A helical surface that mixes hydrophobic and charged side chains poses a double problem: a binder must cover the nonpolar groups without stranding the charges beside them. The target here, a DUF982 domain-containing protein from Alphaproteobacteria, presented such a surface to a nanobody. All structures and binding effects described below were computed, and none was measured in a laboratory.

Target sequence: MTDTTRSRDPHDPKGLIREAFRIEGISPEECRSIFVDWALSLAAADPRPALGALLARHADAPAGHPMIAVLREGLADEPAPRRRGGRAARVPGG

Starting nanobody: QVQLVETGGGLVQPGGSLRLSCTASGFISDLSLLTWYRQAPGKQRELVAVIYSSGNRRNYTDSVRGRFTISRDNTKNMVYLQMNSLKPEDTAVYYCNVFGSDSWGQGTQVTVSS

Residues are numbered sequentially along each chain, without an antibody numbering scheme. In the starting model, the nanobody's Leu33 and Phe99 met the target's Phe35, while Leu47, Val50, Tyr52 and Asn59 lay along the target helix between Arg32 and Leu40. Each design was made from the current lead, initially this starting sequence, and compared with it. Mutated residues always belong to the nanobody, and their contact partners to the target.

## Design 1

The mutations were Leu31 to Tyr, Arg57 to Phe, Arg58 to Thr and Ser101 to Gly. Leu31 had rested against Glu73 and Arg57 against Ser33, while Arg58 grazed Val36 and Ser101 grazed Asp77. The design was predicted to impair binding. The pose shifted, placing Tyr31 against Asp77 and Phe57 against Arg32 and Ser33, with no steady partner for Thr58 or Gly101. The nanobody's Asp102 lost its packing against Arg48, a possible cost of that movement.

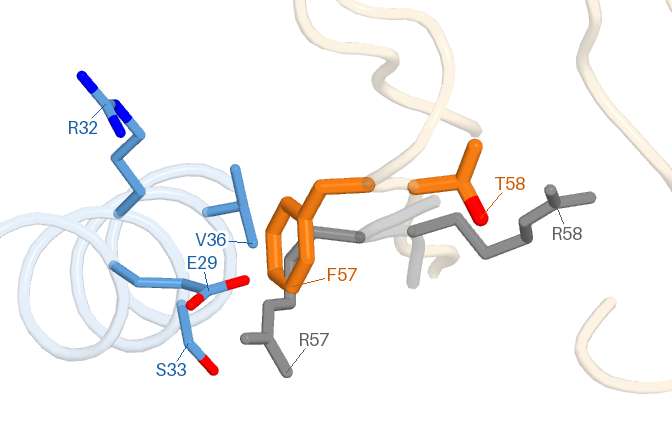
Arg57 to Phe and Arg58 to Thr near Arg32, Ser33 and Val36, with old side chains gray, new ones orange and target residues blue. Here and below, any dashes link polar atoms that lie close in one sampled model; some don't hold up in repeat predictions, and the text doesn't count them.

## Design 2

Leu31 to Ile, beside Glu73, was paired with Phe99 to Leu. The CDR3 phenylalanine had nestled among Phe35, Trp38, Ala39 and Pro47. The modelled interface deteriorated sharply, and no reliable pose emerged. Leucine is hydrophobic but lacks a broad, flat ring, so it may have filled this aromatic site poorly, although Ile31 could also have contributed.

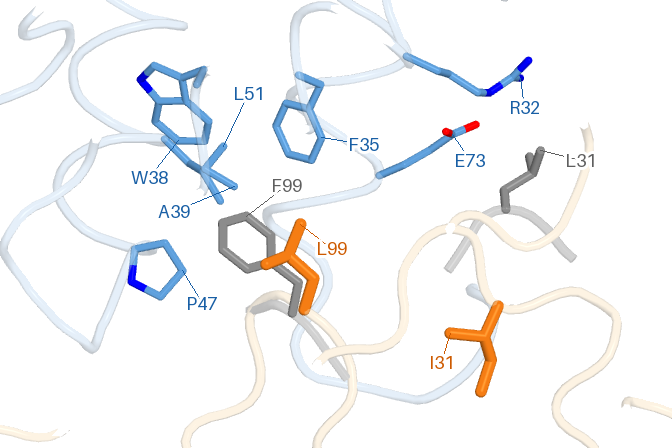
Phe99 to Leu and Leu31 to Ile, overlaid on the lead's pose near Phe35, Trp38 and Glu73.

## Design 3

This design combined Ser29 to Ile, Leu33 to Ile, Gly100 to Gln and Asp102 to Tyr. Ser29 had no steady partner, Leu33 touched Phe35, Gly100 skimmed Pro47, Arg48, Gly74 and Asp77, and Asp102 formed a salt bridge with Arg48. By the model, it was far less likely to bind and could not be placed with confidence. Losing the charge pair and crowding position 100 were both plausible causes.

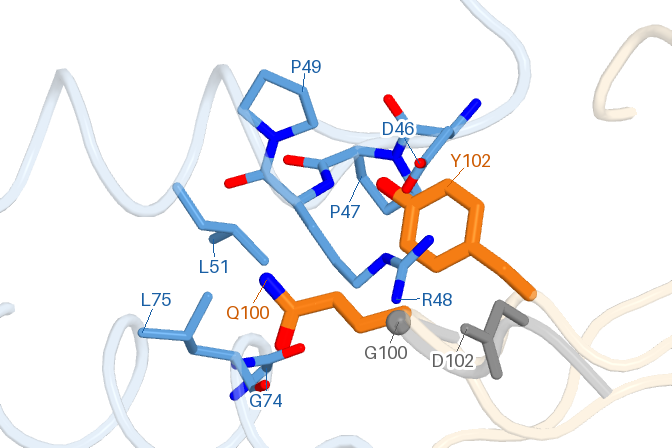
Asp102 to Tyr and Gly100 to Gln, overlaid on the lead's pose near Pro47, Arg48 and Gly74.

## Design 4

Tyr52 to Gly removed a CDR2 ring that lay against Arg32 and Val36, and Gly100 to Ser added a hydroxymethyl group near Pro47 and Arg48. The pair was predicted to be strongly deleterious, leaving the pose uncertain. Glycine could replace none of the tyrosine's packing, which offered one explanation, but the serine's share was unknown.

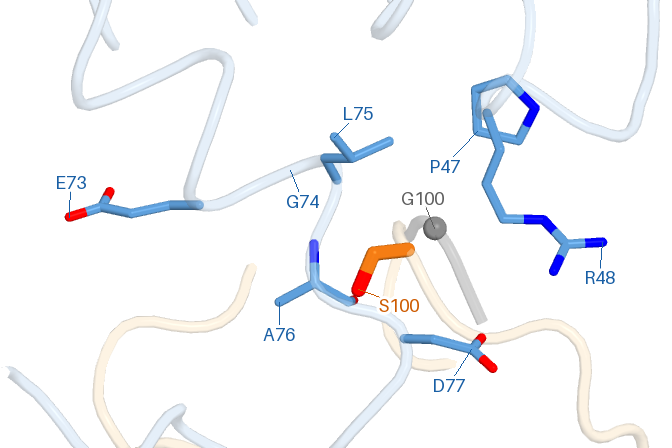
Gly100 to Ser, overlaid on the lead's pose near Pro47, Arg48 and Gly74.

## Design 5

Asn59 to Lys was combined with Phe99 to Leu, in the site lined by Phe35 and Trp38. Asn59 had touched Val36 and Leu40 and hydrogen-bonded to Asp37. The result was far inferior by the score, with no dependable binding geometry. Lysine could in principle pair with Asp37, but any such benefit apparently did not offset losing the compact amide and the aromatic ring.

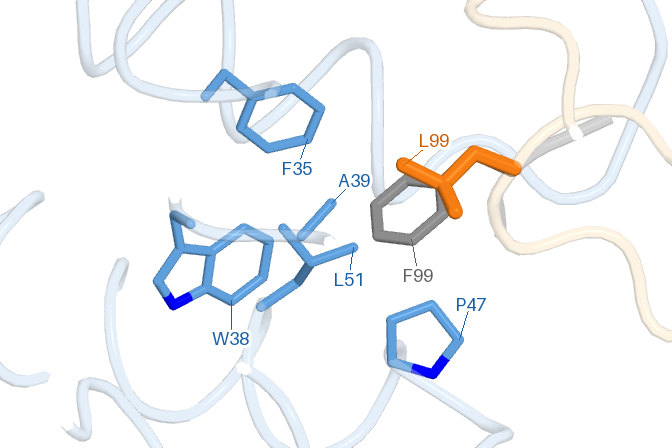
Phe99 to Leu, overlaid on the lead's pose near Phe35, Trp38 and Ala39.

## Design 6

Leu31 to Asn, Leu33 to Thr, Arg57 to Leu and Phe99 to Tyr altered the residues facing Glu73, Phe35, Ser33 and the site around Trp38, respectively. Predicted binding was severely impaired, and the model settled on no convincing complex. Thr33 and Tyr99 both brought hydroxyl groups toward nonpolar surface, where shedding water may have gone unrewarded.

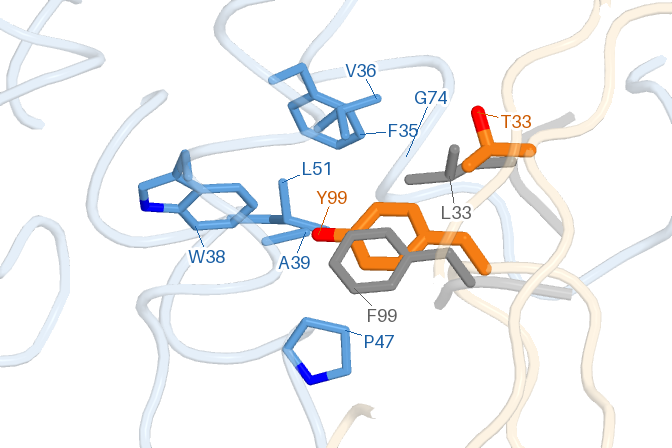
Phe99 to Tyr and Leu33 to Thr, overlaid on the lead's pose near Phe35, Trp38 and Pro47.

## Design 7

Leu31 to Gly removed the side chain resting on Glu73, while Gly100 to Ala added a methyl group where the loop skimmed Pro47, Arg48, Gly74 and Asp77. The modelled interface improved greatly, and this design became the current lead. Gly31 only grazed Glu73, and Ala100 packed against Leu75. The methyl group may have filled a small gap or steadied CDR3, and removing leucine may have freed the carboxylate from a greasy neighbor. The two effects could not be separated.

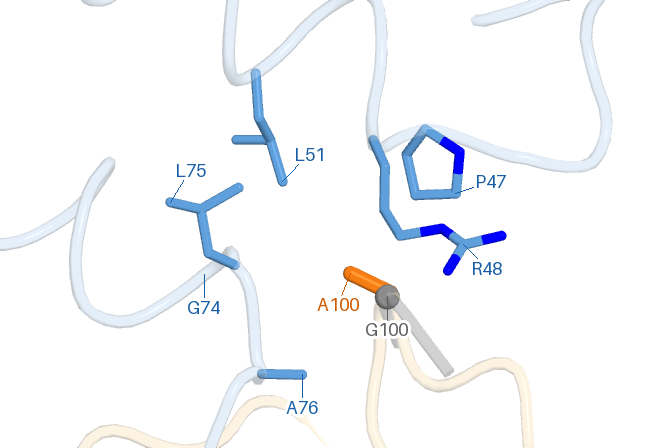
Gly100 to Ala near Pro47, Arg48 and Leu75.

## Design 8

Gly31 to Asn, near Glu73, accompanied Val98 to Ile, Phe99 to Leu and Ala100 to Pro. Val98 had no steady contact, Phe99 occupied the aromatic site, and Ala100 touched Leu75. This combination was much less likely to bind, by the model, and yielded no trustworthy pose. Besides the loss of the ring, proline's restricted backbone may have distorted CDR3.

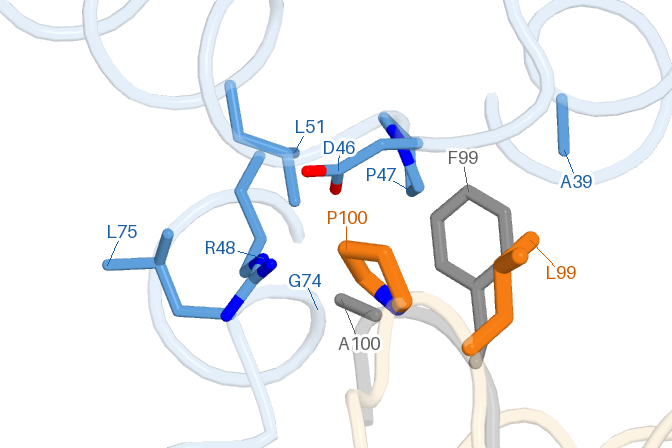
Phe99 to Leu and Ala100 to Pro, overlaid on the lead's pose near Pro47, Leu51 and Leu75.

## Design 9

Leu33 to Tyr enlarged the residue on Phe35, and Tyr52 to Asp replaced the ring on Arg32 and Val36. The design was inferior by the score. Tyr33 nevertheless reached Arg32, Phe35, Val36 and Val70, and Asp52 formed a salt bridge with Arg32 while losing Val36. The nanobody's Val50 also gained Leu40, and its Phe99 gained Gly74. These added contacts did not explain the decline; perhaps an exposed charge pair was worth less than the original ring.

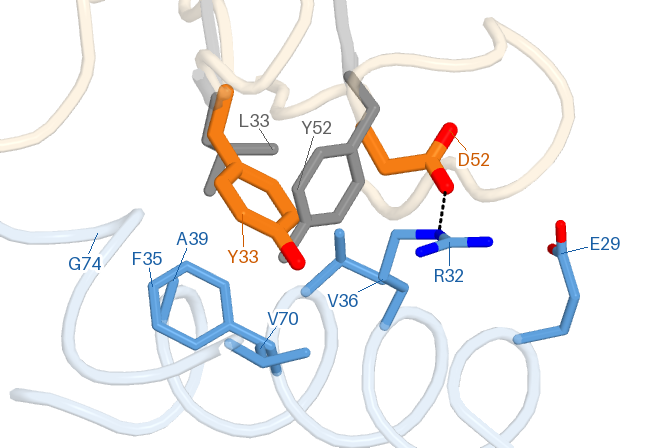
Leu33 to Tyr and Tyr52 to Asp near Arg32, Phe35, Val36 and Val70.

## Design 10

Gly31 to Leu restored the starting residue beside Glu73, and Phe99 to Leu again changed the partner of Phe35 and Trp38. The model predicted a large impairment of binding and gave no secure pose. Because Leu31 had been compatible with a defined complex at the start, suspicion fell mainly on Leu99, although the reversion may have added to the loss.

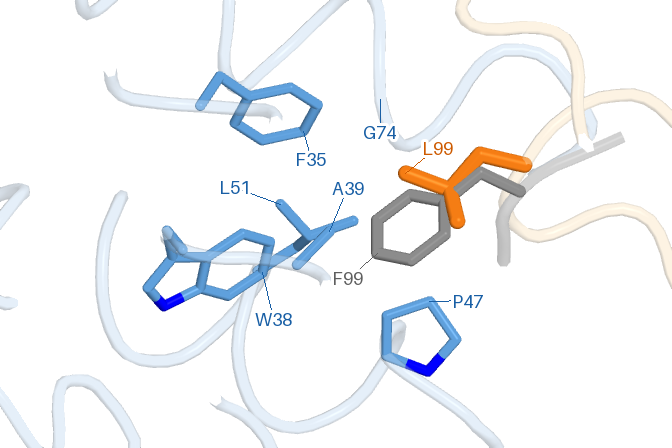
Phe99 to Leu near Phe35, Trp38, Ala39 and Pro47.

## Design 11

The mutations were Asp30 to Glu, Gly31 to Lys, Ser32 to Ala and Arg57 to Asn. Asp30 and Ser32 lacked steady partners, and Gly31 grazed Glu73. In the current lead, Arg57 formed a salt bridge with Glu29 and both packed against and hydrogen-bonded to Ser33. The design was predicted to improve binding and became the new lead. Lys31 packed against Glu73 and formed a salt bridge with it, Asn57 lay against Arg32, and Glu30 and Ala32 remained unengaged. The new charge pair was a plausible source of the gain, as was removing a positive charge near Arg32, but neither was tested alone.

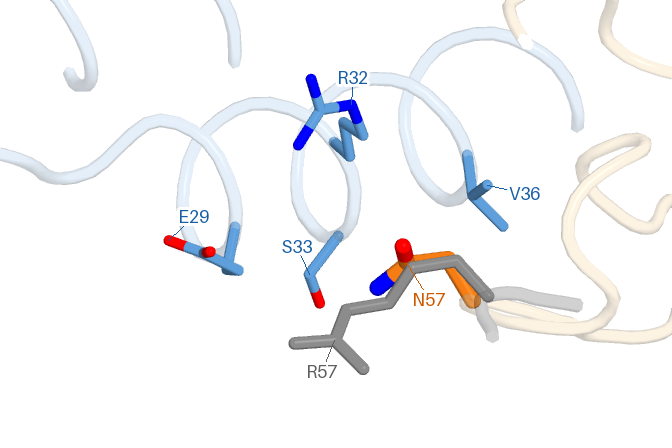
Arg57 to Asn near Glu29, Arg32 and Ser33.

## Design 12

Leu33 to Ala shortened the side chain on Phe35, and Asn57 to Asp placed a negative charge at the contact with Arg32. The modelled interface deteriorated markedly, with no well-defined pose. Alanine probably left Phe35 poorly covered, and any attraction between Asp57 and Arg32 may have been countered by the target's nearby Glu29.

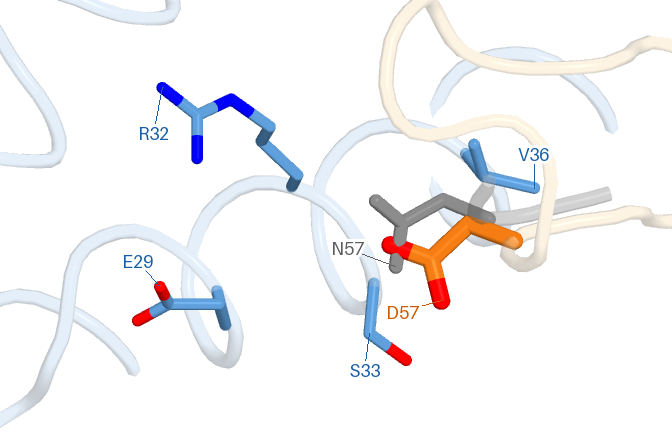
Asn57 to Asp, overlaid on the lead's pose near Glu29 and Arg32.

## Design 13

Leu33 to Pro and Phe99 to His changed both partners of Phe35, while Asn57 to Tyr and Asp102 to Tyr changed those of Arg32 and Arg48. The set was predicted to be highly deleterious, and its placement was unresolved. Histidine is smaller and more polar than phenylalanine, but with a salt bridge removed and a proline introduced, no single cause could be assigned.

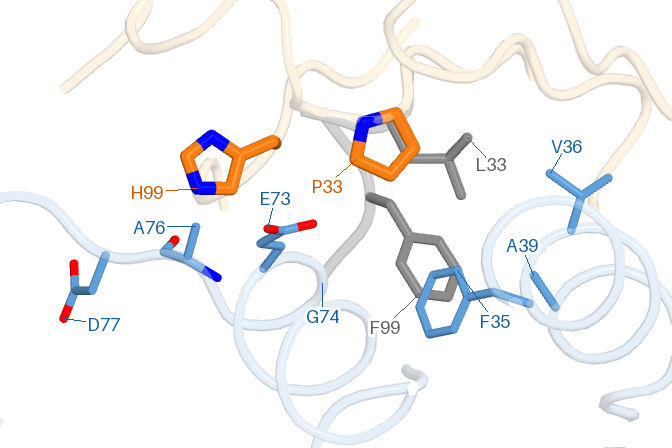
Phe99 to His and Leu33 to Pro, overlaid on the lead's pose near Phe35, Ala39 and Gly74.

## Design 14

Lys31 to Tyr and Asn59 to Leu replaced the polar partners of Glu73 and Asp37, while Leu33 to Arg and Phe99 to Leu altered the packing around Phe35. By the score, the design was greatly inferior, and no credible complex formed. It probably mismatched the surface twice over, offering uncharged bulk to carboxylates and a charge to a hydrophobic patch.

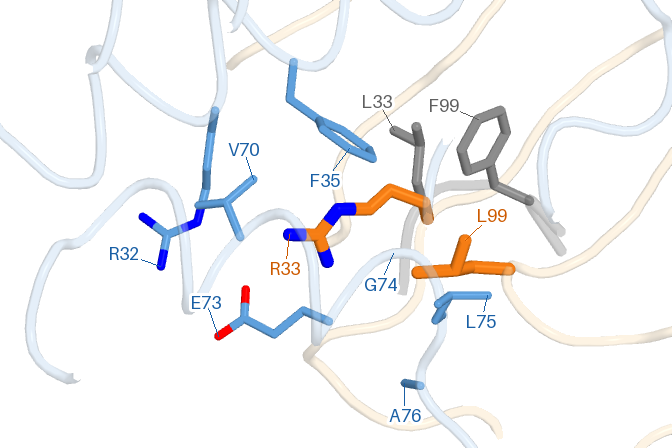
Phe99 to Leu and Leu33 to Arg, overlaid on the lead's pose near Phe35, Val70 and Glu73.

## Design 15

This design carried Lys31 to Ile, Tyr52 to Phe, Phe99 to Gly and Asp102 to Gly. The original residues had engaged Glu73, Arg32 with Val36, the aromatic site, and Arg48, respectively. Binding became far less likely by the model, which found no reliable orientation. Removing the salt bridges and the central ring presumably obscured any effect of the conservative change at position 52.

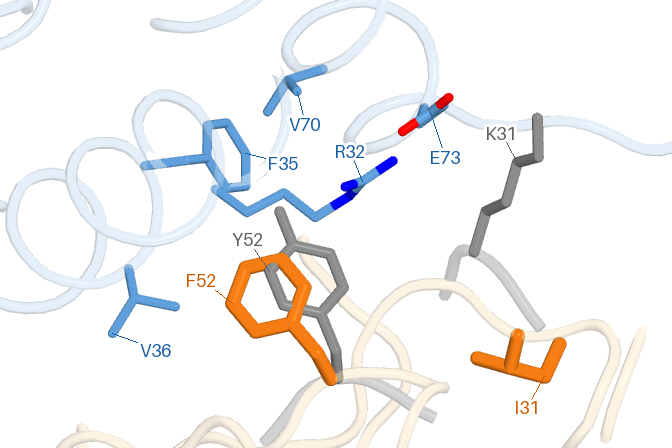
Tyr52 to Phe and Lys31 to Ile, overlaid on the lead's pose near Arg32, Val36 and Glu73.

## Design 16

Lys31 to Arg kept a positive charge at the salt bridge with Glu73. Ala100 to Val enlarged a residue that, in this lead, lightly touched Pro47, Arg48, Leu51 and Gly74. The pair was predicted to impair binding. Arg31 still packed against Glu73, but without the salt bridge. Val100 pressed against Arg48, and the nanobody's Asp102 lost its packing there, although Val50 gained Leu40. Charge alone seemed insufficient at position 31, and branched valine may have crowded Arg48.

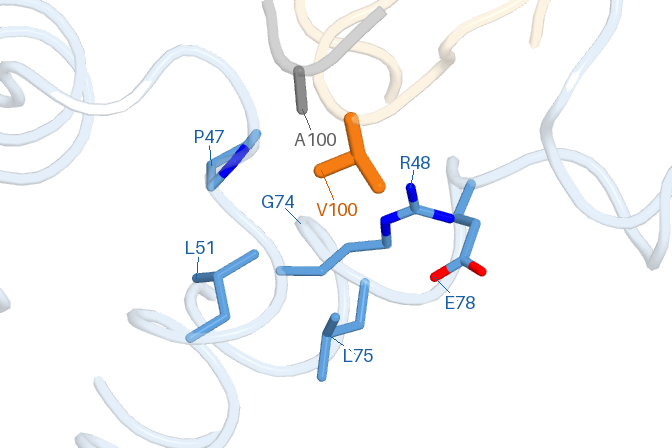
Ala100 to Val near Pro47, Arg48 and Leu51.

## Design 17

Lys31 to Asn replaced the charged partner of Glu73, and Val50 to Phe enlarged the residue against Val36. The modelled interface deteriorated severely, leaving the binding mode undetermined. Asparagine could not form the salt bridge, and a phenyl ring may have been too large to fit against the target helix.

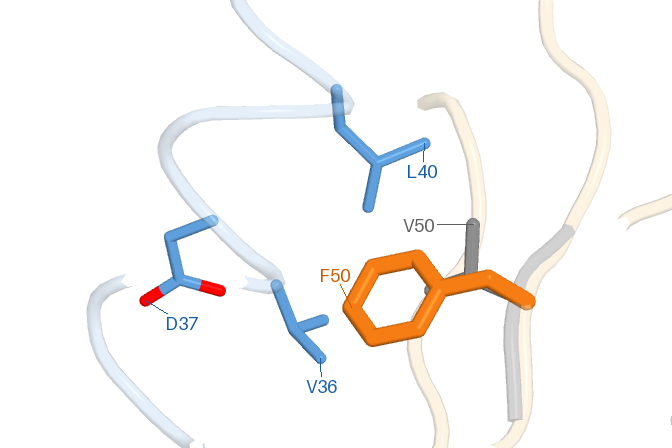
Val50 to Phe, overlaid on the lead's pose near Val36, Asp37 and Leu40.

## What the target asked of a binder

Design 11 was the best overall, with a confidently modelled interface, and was far superior to the start by the score. It retained Ala100 from Design 7 and added Glu30, Lys31, Ala32 and Asn57.

Final nanobody: QVQLVETGGGLVQPGGSLRLSCTASGFISEKALLTWYRQAPGKQRELVAVIYSSGNNRNYTDSVRGRFTISRDNTKNMVYLQMNSLKPEDTAVYYCNVFASDSWGQGTQVTVSS

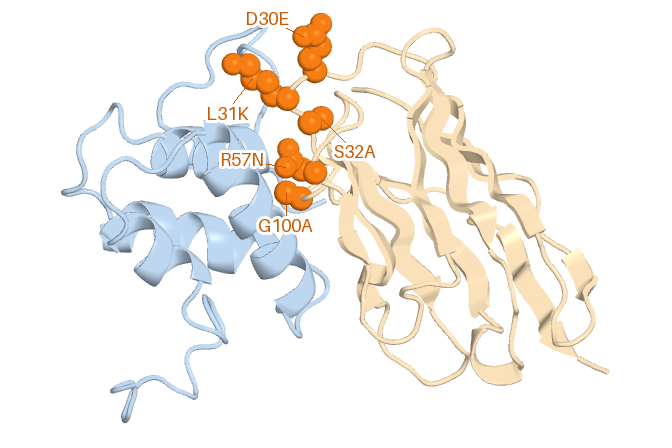
The final complex, with the target pale blue, the nanobody pale orange and side chains that differ from the start as orange spheres.

The predictions favored a hydrophobic center, with the nanobody's Phe99 among Phe35, Trp38, Ala39 and Pro47, and its Leu33 against Phe35. Along the same target helix, they favored Tyr52 over Arg32 and Val36, a compact Val50 against Val36, and a short amide, Asn59, hydrogen-bonded to Asp37. Asn57 was accommodated beside Arg32. Two framework residues that were never varied also made contact: Leu47 covered Ala39 and Leu40, and Tyr37 packed against Ala45 and hydrogen-bonded to its backbone.

At the edges, the predictions favored complementary charges, with Lys31 opposite Glu73 and Asp102 opposite Arg48, together with a small alanine at position 100. They disfavored designs that replaced Phe99, Leu33 or Tyr52, broke these charge pairs, or added bulk at position 50 or beyond alanine at position 100. Since every design carried several mutations, these preferences remained inferences, with the most repeated support for keeping phenylalanine at position 99.